Engineer: The target is a VRR-NUC domain-containing protein from Flavobacteriaceae.

Target sequence: MSEYTEHKAIANYIKMQYPKVIFTSDSSGIRLSIGNAKKMLALKAKYKIPDLIILHPNNDYNGLIIEIKEKSKTPYLKNGNLSTNKHIQEQNKTLEILNINGYKAVFGVGFNECKEIIDNYLKTK

Starting binder: MSREERRRELEEKMRILRRQIRRALRNIERGAEGGNTDALIIFLQILIILIAAFRELEEEMRRSS

Modelled complex:
């Protein structure tokens, strides 16, 4: 399943299971009315935020941000360590900055992993 | 869902987003003080998303009034 298809499936899951939750996704989330400015800023950013953002805080975090990966492009080596690939390292640095600043920011590999992350986050009040 | 329930849901979501916008602004201020331009740009991206989400809810609230 491609990353686009994973994003769409996850967005539909949130819409159906958590209809009161505020989230963004390119395929079915809130349409950004300042899209040109966002695109310009993102093109210049070395560290680009992921497209899946749950804007609801819980007791522990200001929001949940997931860099969705299809299983064939997992960010992890077989030993469990993060890949040394430059793109993956840049994505991980973005997630680290978000976590230091109060967001839960993680990779999510495939639909089932992302579903579990979302469910656990939204169960925490 | 009644019109009143929908309006109250929109008001609650907008309160959440206002608080989130203030938090993003605080993160931008910290990045500026520390000279951390990567954090600044990351939280500018978040702020743009929050503002867009808030504007969408404002539009929806206007239609439900």
């Amino acid at each position: 399943m491609s990353e686009y298809t994973e994003h769409k499936a996850i967005a539909n899951y949130i819409k159906m299971q958590y209809p009161k939750v505020i989230f963004t996704s390119d395929s079915s989330g809130i349409r950004l009315s300042i899209g040109n400015a966002k695109k310009m800023l993102a093109l210049k950013a070395k560290y680009k935020i992921p497209d899946l953002i749950i804007l609801h805080p819980n007791n522990d975090y200001n929001g949940l941000i997931i860099e969705i990966k299809e299983k064939s492009k997992t960010p992890y080596l077989k030993n469990g360590n993060l890949s040394t690939n430059k793109h993956i390292q840049e994505q991980n640095k973005t997630l680290e900055i978000l976590n230091i600043n109060g967001y839960k920011a993680v990779f999510g590999v495939g639909f089932n992993e992302c579903k579990e992350i979302i469910d656990n986050y939204l169960k925490t009040k | 869902m009644s019109r009143e329930e929908r309006r109250r849901e929109l008001e609650e979501k907008m309160r959440i987003l206002r608080r989130q916008i203030r938090r993003a602004l605080r993160n931008i201020e910290r990045g500026a003080e520390g000279g951390n331009t990567d954090a600044l740009i990351i939280f500018l991206q978040i702020l743009i998303i929050l503002i867009a989400a808030f504007r969408e809810l404002e539009e929806e609230m206007r239609r439900s009034s």

Analyst: Every structure and outcome here is computed, with no measured affinity behind it.

Engineer: How does the binder fare with Q20N and L44W? Q20 in helix 1 hydrogen-bonds to the target's L55 and N62 backbone, while L44 in helix 2 grazes its L41.

Analyst: The prediction is about level, so the parent sequence stays. The shorter amide keeps those bonds, and tryptophan remains at the fringe.

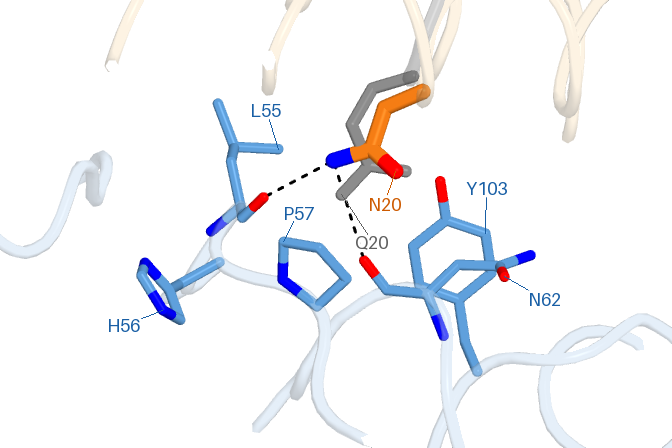
Q20N near target L55 and N62, with the old side chain gray, the new one orange and target residues blue. Throughout, dashed lines are the polar contacts of just the one model drawn; some don't hold up in repeat predictions, and the text doesn't count them.

Engineer: What about Q45W with I49S in helix 2? Q45 touches target L41 and I49 and bonds to the backbone of Y47 and I49. The binder's I49 meets target K38, I49 and I53.

Analyst: This candidate comes out behind in the prediction. W45 reaches target I49 and I53 without those bonds, and S49 makes only glancing contact. Either mutation could be responsible.

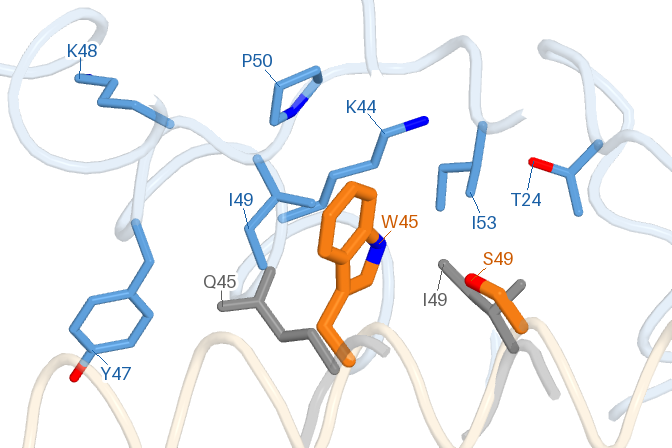
Q45W and I49S beside target Y47, I49 and I53.

Engineer: And G31N with F43V? G31 in helix 1 has no steady partner, and F43 in helix 2 lies against target L98, N101 and Y103.

Analyst: The pair is expected to help and becomes the parent sequence. N31 hydrogen-bonds to target N101, which V43 also touches. The added bond may outweigh the lost aromatic contact, though neither mutation is isolated.

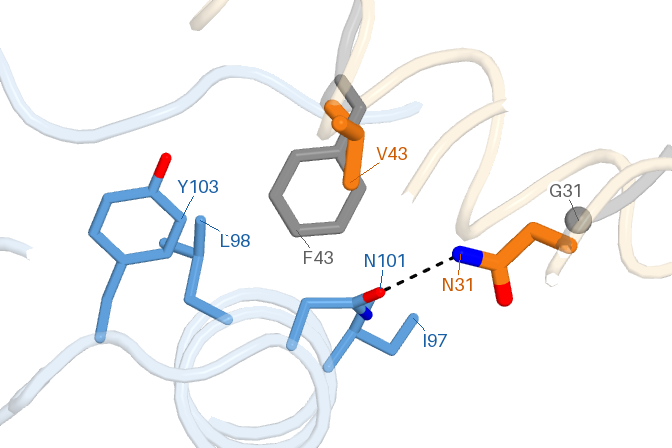
G31N and F43V around target L98, N101 and Y103.

Engineer: What does Q45L do alone? The glutamine still bonds to the target's Y47 and I49 backbone and touches that I49.

Analyst: It comes out ahead in the prediction and joins the parent sequence. Leucine nestles among target M40, L43, Y47 and I49. Covering this hydrophobic patch probably repays the lost hydrogen bonds.

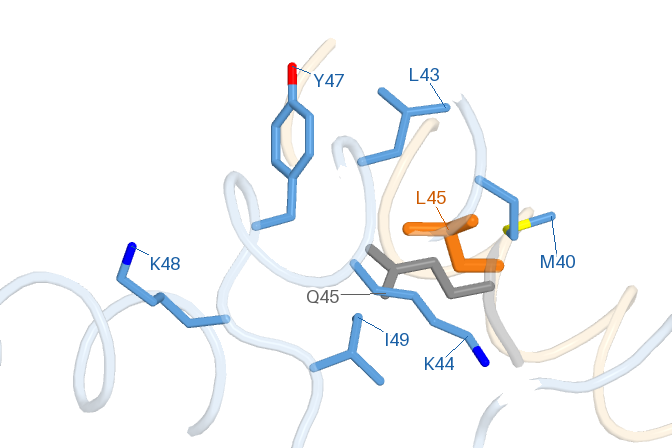
Q45L among target M40, L43, Y47 and I49.

Engineer: Suppose we combine V43M and L45Q. V43 touches target N101, and L45 fills that patch.

Analyst: That is expected to hurt. M43 adds target Y103, while Q45 recovers its backbone bonds but leaves target M40 and L43. Undoing the leucine is the likely cost.

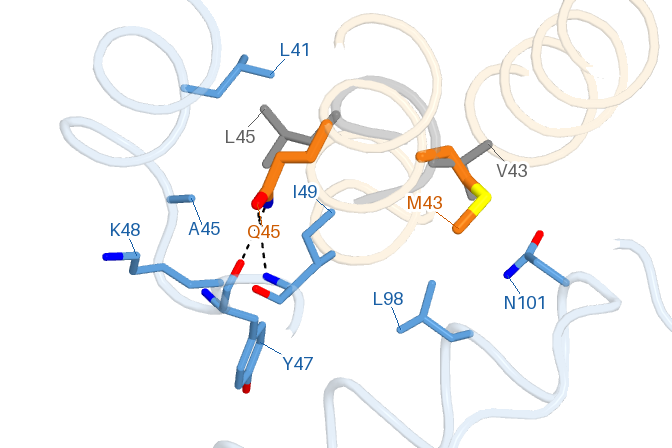
V43M and L45Q with target Y47, I49 and N101.

Engineer: How about N31L, replacing the hydrogen-bond partner of target N101?

Analyst: The candidate falls behind in the prediction. Leucine only brushes N101, and the binder's N27 stops resting against it too. This spot seems to favor a polar partner.

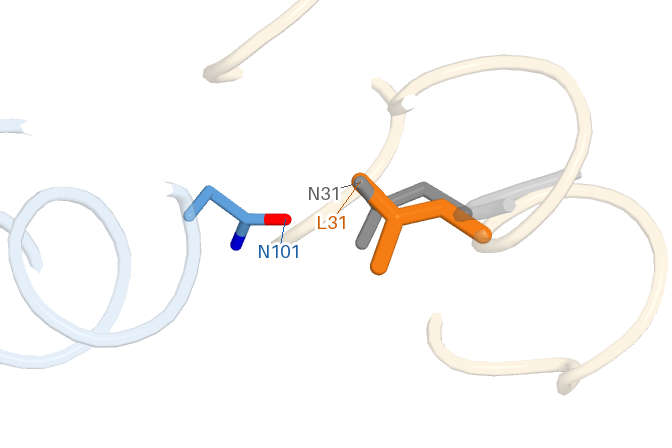
N31L next to target N101.

Engineer: And Q20F? Here Q20 leans on target P57 and bonds to the backbone of N62.

Analyst: It is expected to hurt badly. The ring touches target L55, H56, P57 and N62, but cannot supply the hydrogen bond. It may be covering backbone groups that need a partner.

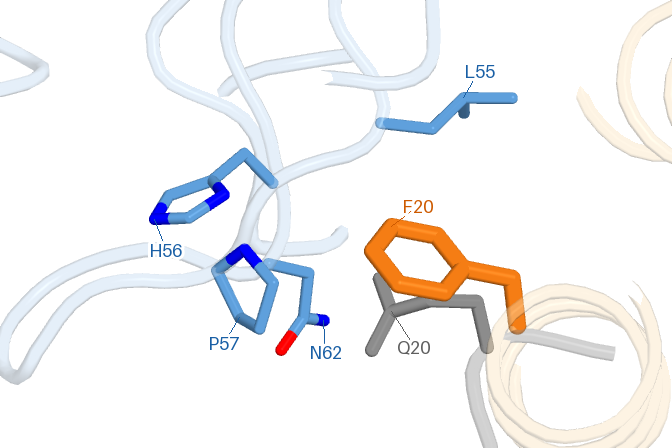
Q20F against target L55, H56, P57 and N62.

Engineer: What happens with L45Q and I48A? L45 occupies the hydrophobic patch, and I48, a helical turn along, touches target M40.

Analyst: Together they come out behind in the prediction. Q45 returns to backbone bonding and A48 just skims target A37. Both let go of M40, so alanine's own effect is unclear.

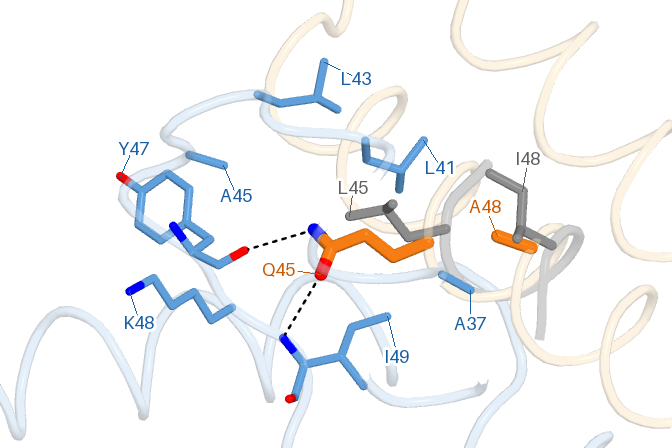
L45Q and I48A near target A37, Y47 and I49.

Engineer: What if L45Q, in that same patch, accompanies I42V? I42 sits among target Y47, I49, T94, I97 and L98.

Analyst: This pairing is expected to hurt. The smaller valine loses target I49, and Q45 again trades hydrophobic contact for backbone bonds. That trade alone could explain the result.

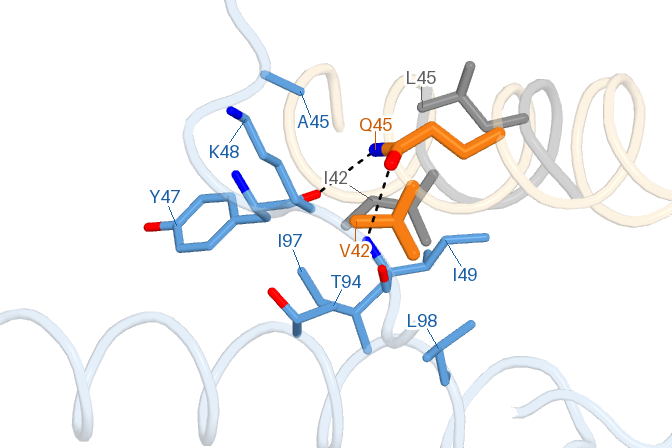
I42V and L45Q with target Y47, I49, T94, I97 and L98.

Engineer: How does K13R fare in helix 1, where lysine lies along target K20 and I22?

Analyst: Little change is predicted, and the parent sequence stands. Arginine keeps those contacts and bonds to the target's P19 and K20 backbone. Water may compete for these bonds, limiting their value.

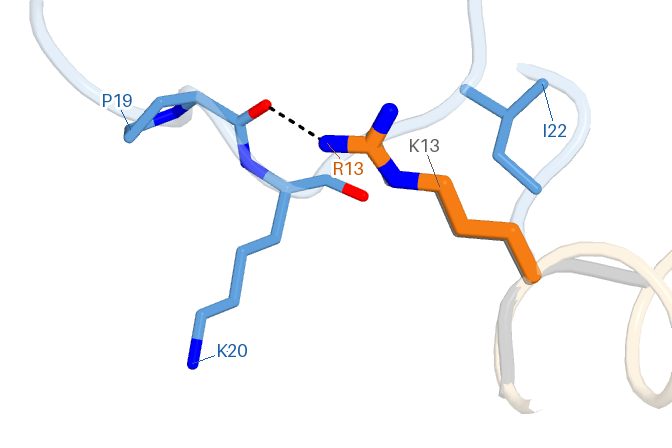
K13R beside target P19, K20 and I22.

Engineer: And V43M by itself, where valine touches target N101?

Analyst: It comes out level in the prediction. Methionine also reaches target Y103, without evident benefit. That points to L45Q as the cost in their earlier pairing.

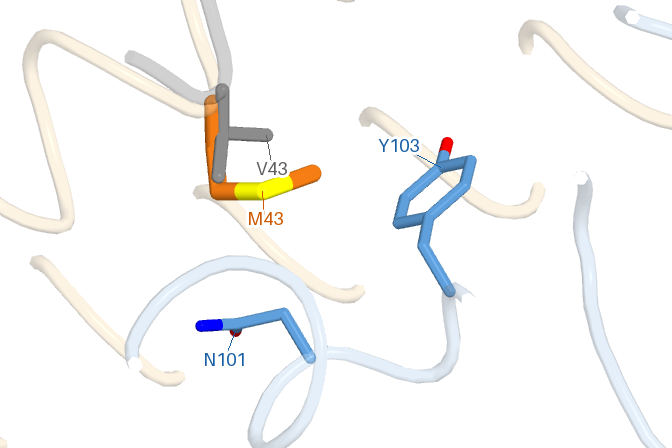
V43M near target N101 and Y103.

Engineer: What about L17M in helix 1? The leucine rests on target I22 and L55.

Analyst: It is expected to make little difference. Methionine covers the same residues, so either hydrophobic side chain seems adequate.

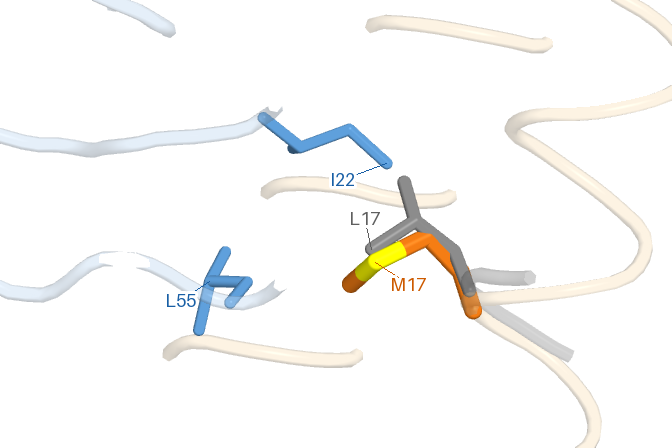
L17M against target I22 and L55.

Engineer: How does Q20H compare, given the glutamine's contact with target P57 and bond to the N62 backbone?

Analyst: The prediction is roughly a tie, so Q20 stays. Histidine keeps that bond and adds bonds to target Y103 and the L55 backbone. A ring evidently fits, which suggests phenylalanine's trouble is its lack of polar groups.

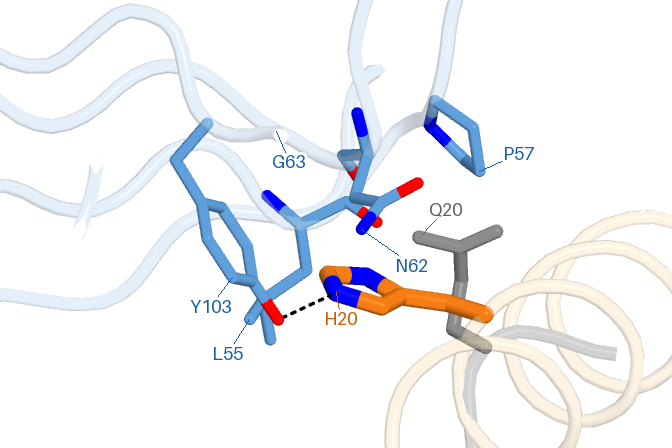
Q20H among target L55, P57, N62 and Y103.

Engineer: Take Q20F with I41S. Q20 meets target P57 and N62, and I41 in helix 2 leans on target Y47.

Analyst: This candidate comes out far behind in the prediction. F20 touches P57 and N62 without a hydrogen bond, and S41 has no steady partner. Q20F alone already carries a large penalty, so serine's share is uncertain.

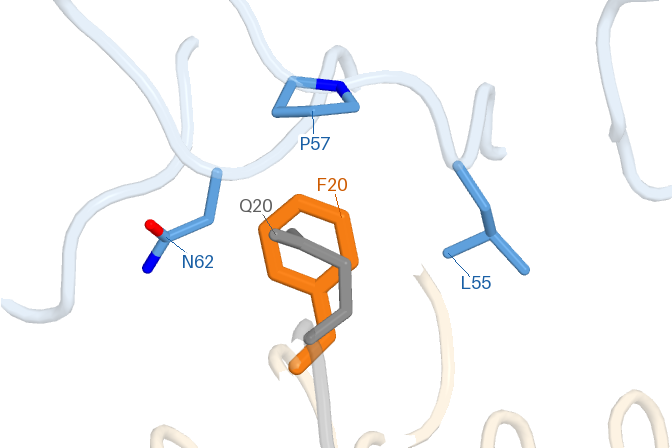
Q20F near target L55, P57 and N62.

Engineer: And I42Y with A52Y? I42 sits among target Y47, I49, T94, I97 and L98, while A52, farther along helix 2, grazes target I30.

Analyst: They are expected to hurt substantially. Y42 bonds to target T94 but loses Y47 and L98, and Y52 meets target N36, K39 and M40. The binder's L45 also loses M40. Either bulky ring might disturb how the helix sits.

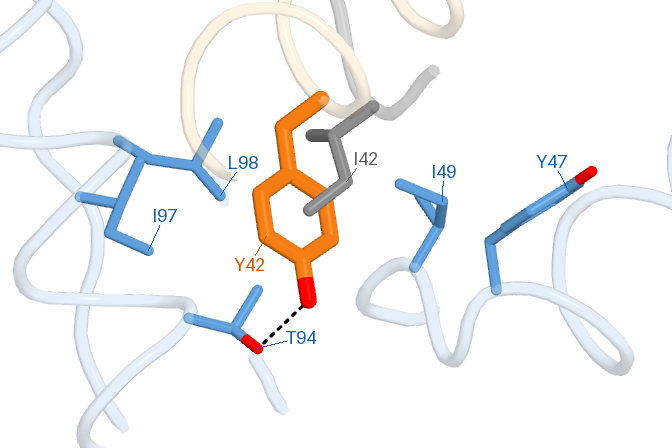
I42Y with target Y47, I49, T94, I97 and L98.

Engineer: What does L50I do in helix 2, where leucine contacts target L55?

Analyst: No real shift is predicted, so L50 remains. Isoleucine keeps that contact, suggesting the branching matters little here.

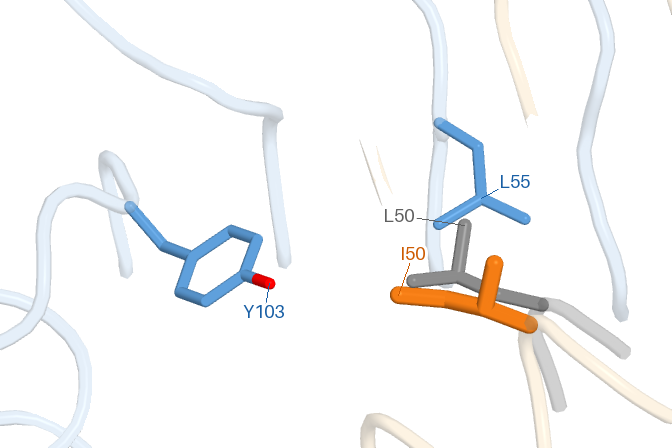
L50I beside target L55 and Y103.

Engineer: What about K13Q with I16Y in helix 1? K13 touches target K20 and I22, and I16 touches target I22, H56 and P57.

Analyst: The pair comes out behind in the prediction. Q13 bonds to the target's K20 backbone, while Y16 keeps isoleucine's neighbors and bonds to the I22 backbone. These contacts don't explain the decline.

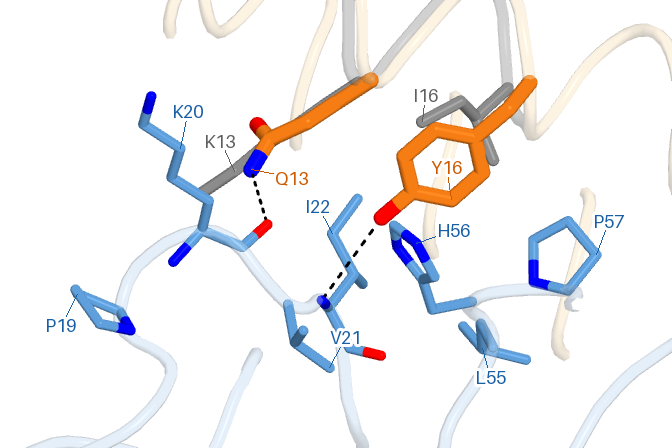
K13Q and I16Y near target K20, I22, H56 and P57.

Engineer: And I16N, at that same contact with target I22, H56 and P57?

Analyst: It is expected to hurt. Asparagine finds no steady partner, and the binder's Q20 shifts its backbone bond from target N62 to L55. Losing isoleucine's hydrophobic contact is the likely cause.

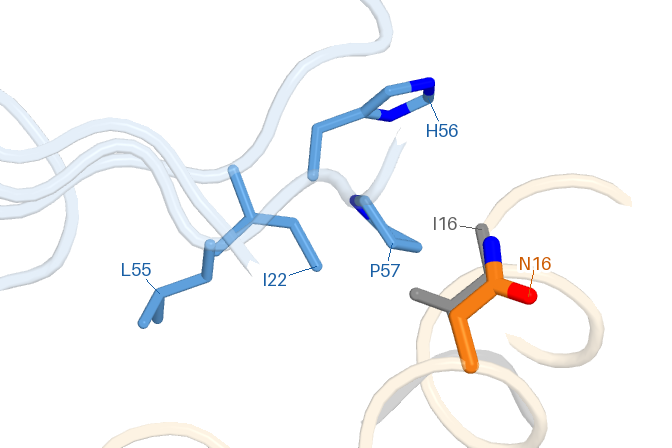
I16N near target I22, H56 and P57.

Engineer: Which design is best overall?

Analyst: The parent sequence carrying G31N, F43V and Q45L. It comes out far ahead of the start in the prediction, with a confidently modelled interface.

Final binder: MSREERRRELEEKMRILRRQIRRALRNIERNAEGGNTDALIIVLLILIILIAAFRELEEEMRRSS

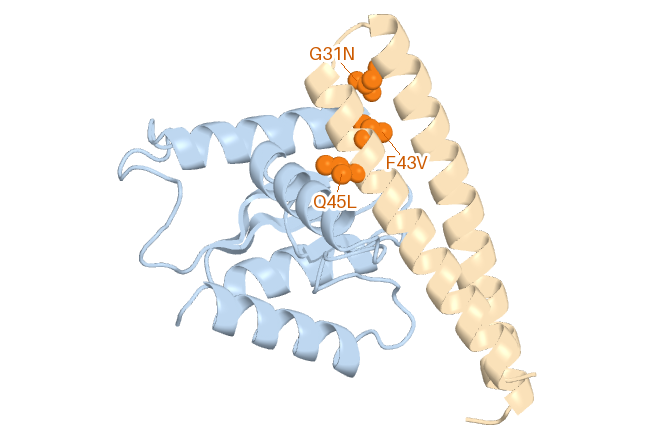
The final complex, with the target pale blue, the binder pale orange and side chains that differ from the start as orange spheres.

Engineer: What does this target want from a binder?

Analyst: On helix 2, the predictions favor leucine at 45 against target M40, L43, Y47 and I49. Binder I41, I42, I46 and I48 extend that hydrophobic face, though their individual contributions are not isolated. Position 43 accepts valine or methionine, and 50 leucine or isoleucine.

On helix 1, they favor isoleucine at 16 and leucine or methionine at 17, both over target I22, with lysine or arginine at 13. Position 20 suits a side chain that can hydrogen-bond to the target's N62 backbone: glutamine, asparagine or histidine. Asparagine at 31 partners target N101.

They disfavor phenylalanine at 20 and paired tyrosines at 42 and 52 most strongly, followed by changes such as leucine at 31, asparagine at 16 and glutamine at 45. Extra contacts alone bring no predicted gain here; matching each side chain's polarity to its site appears to matter more.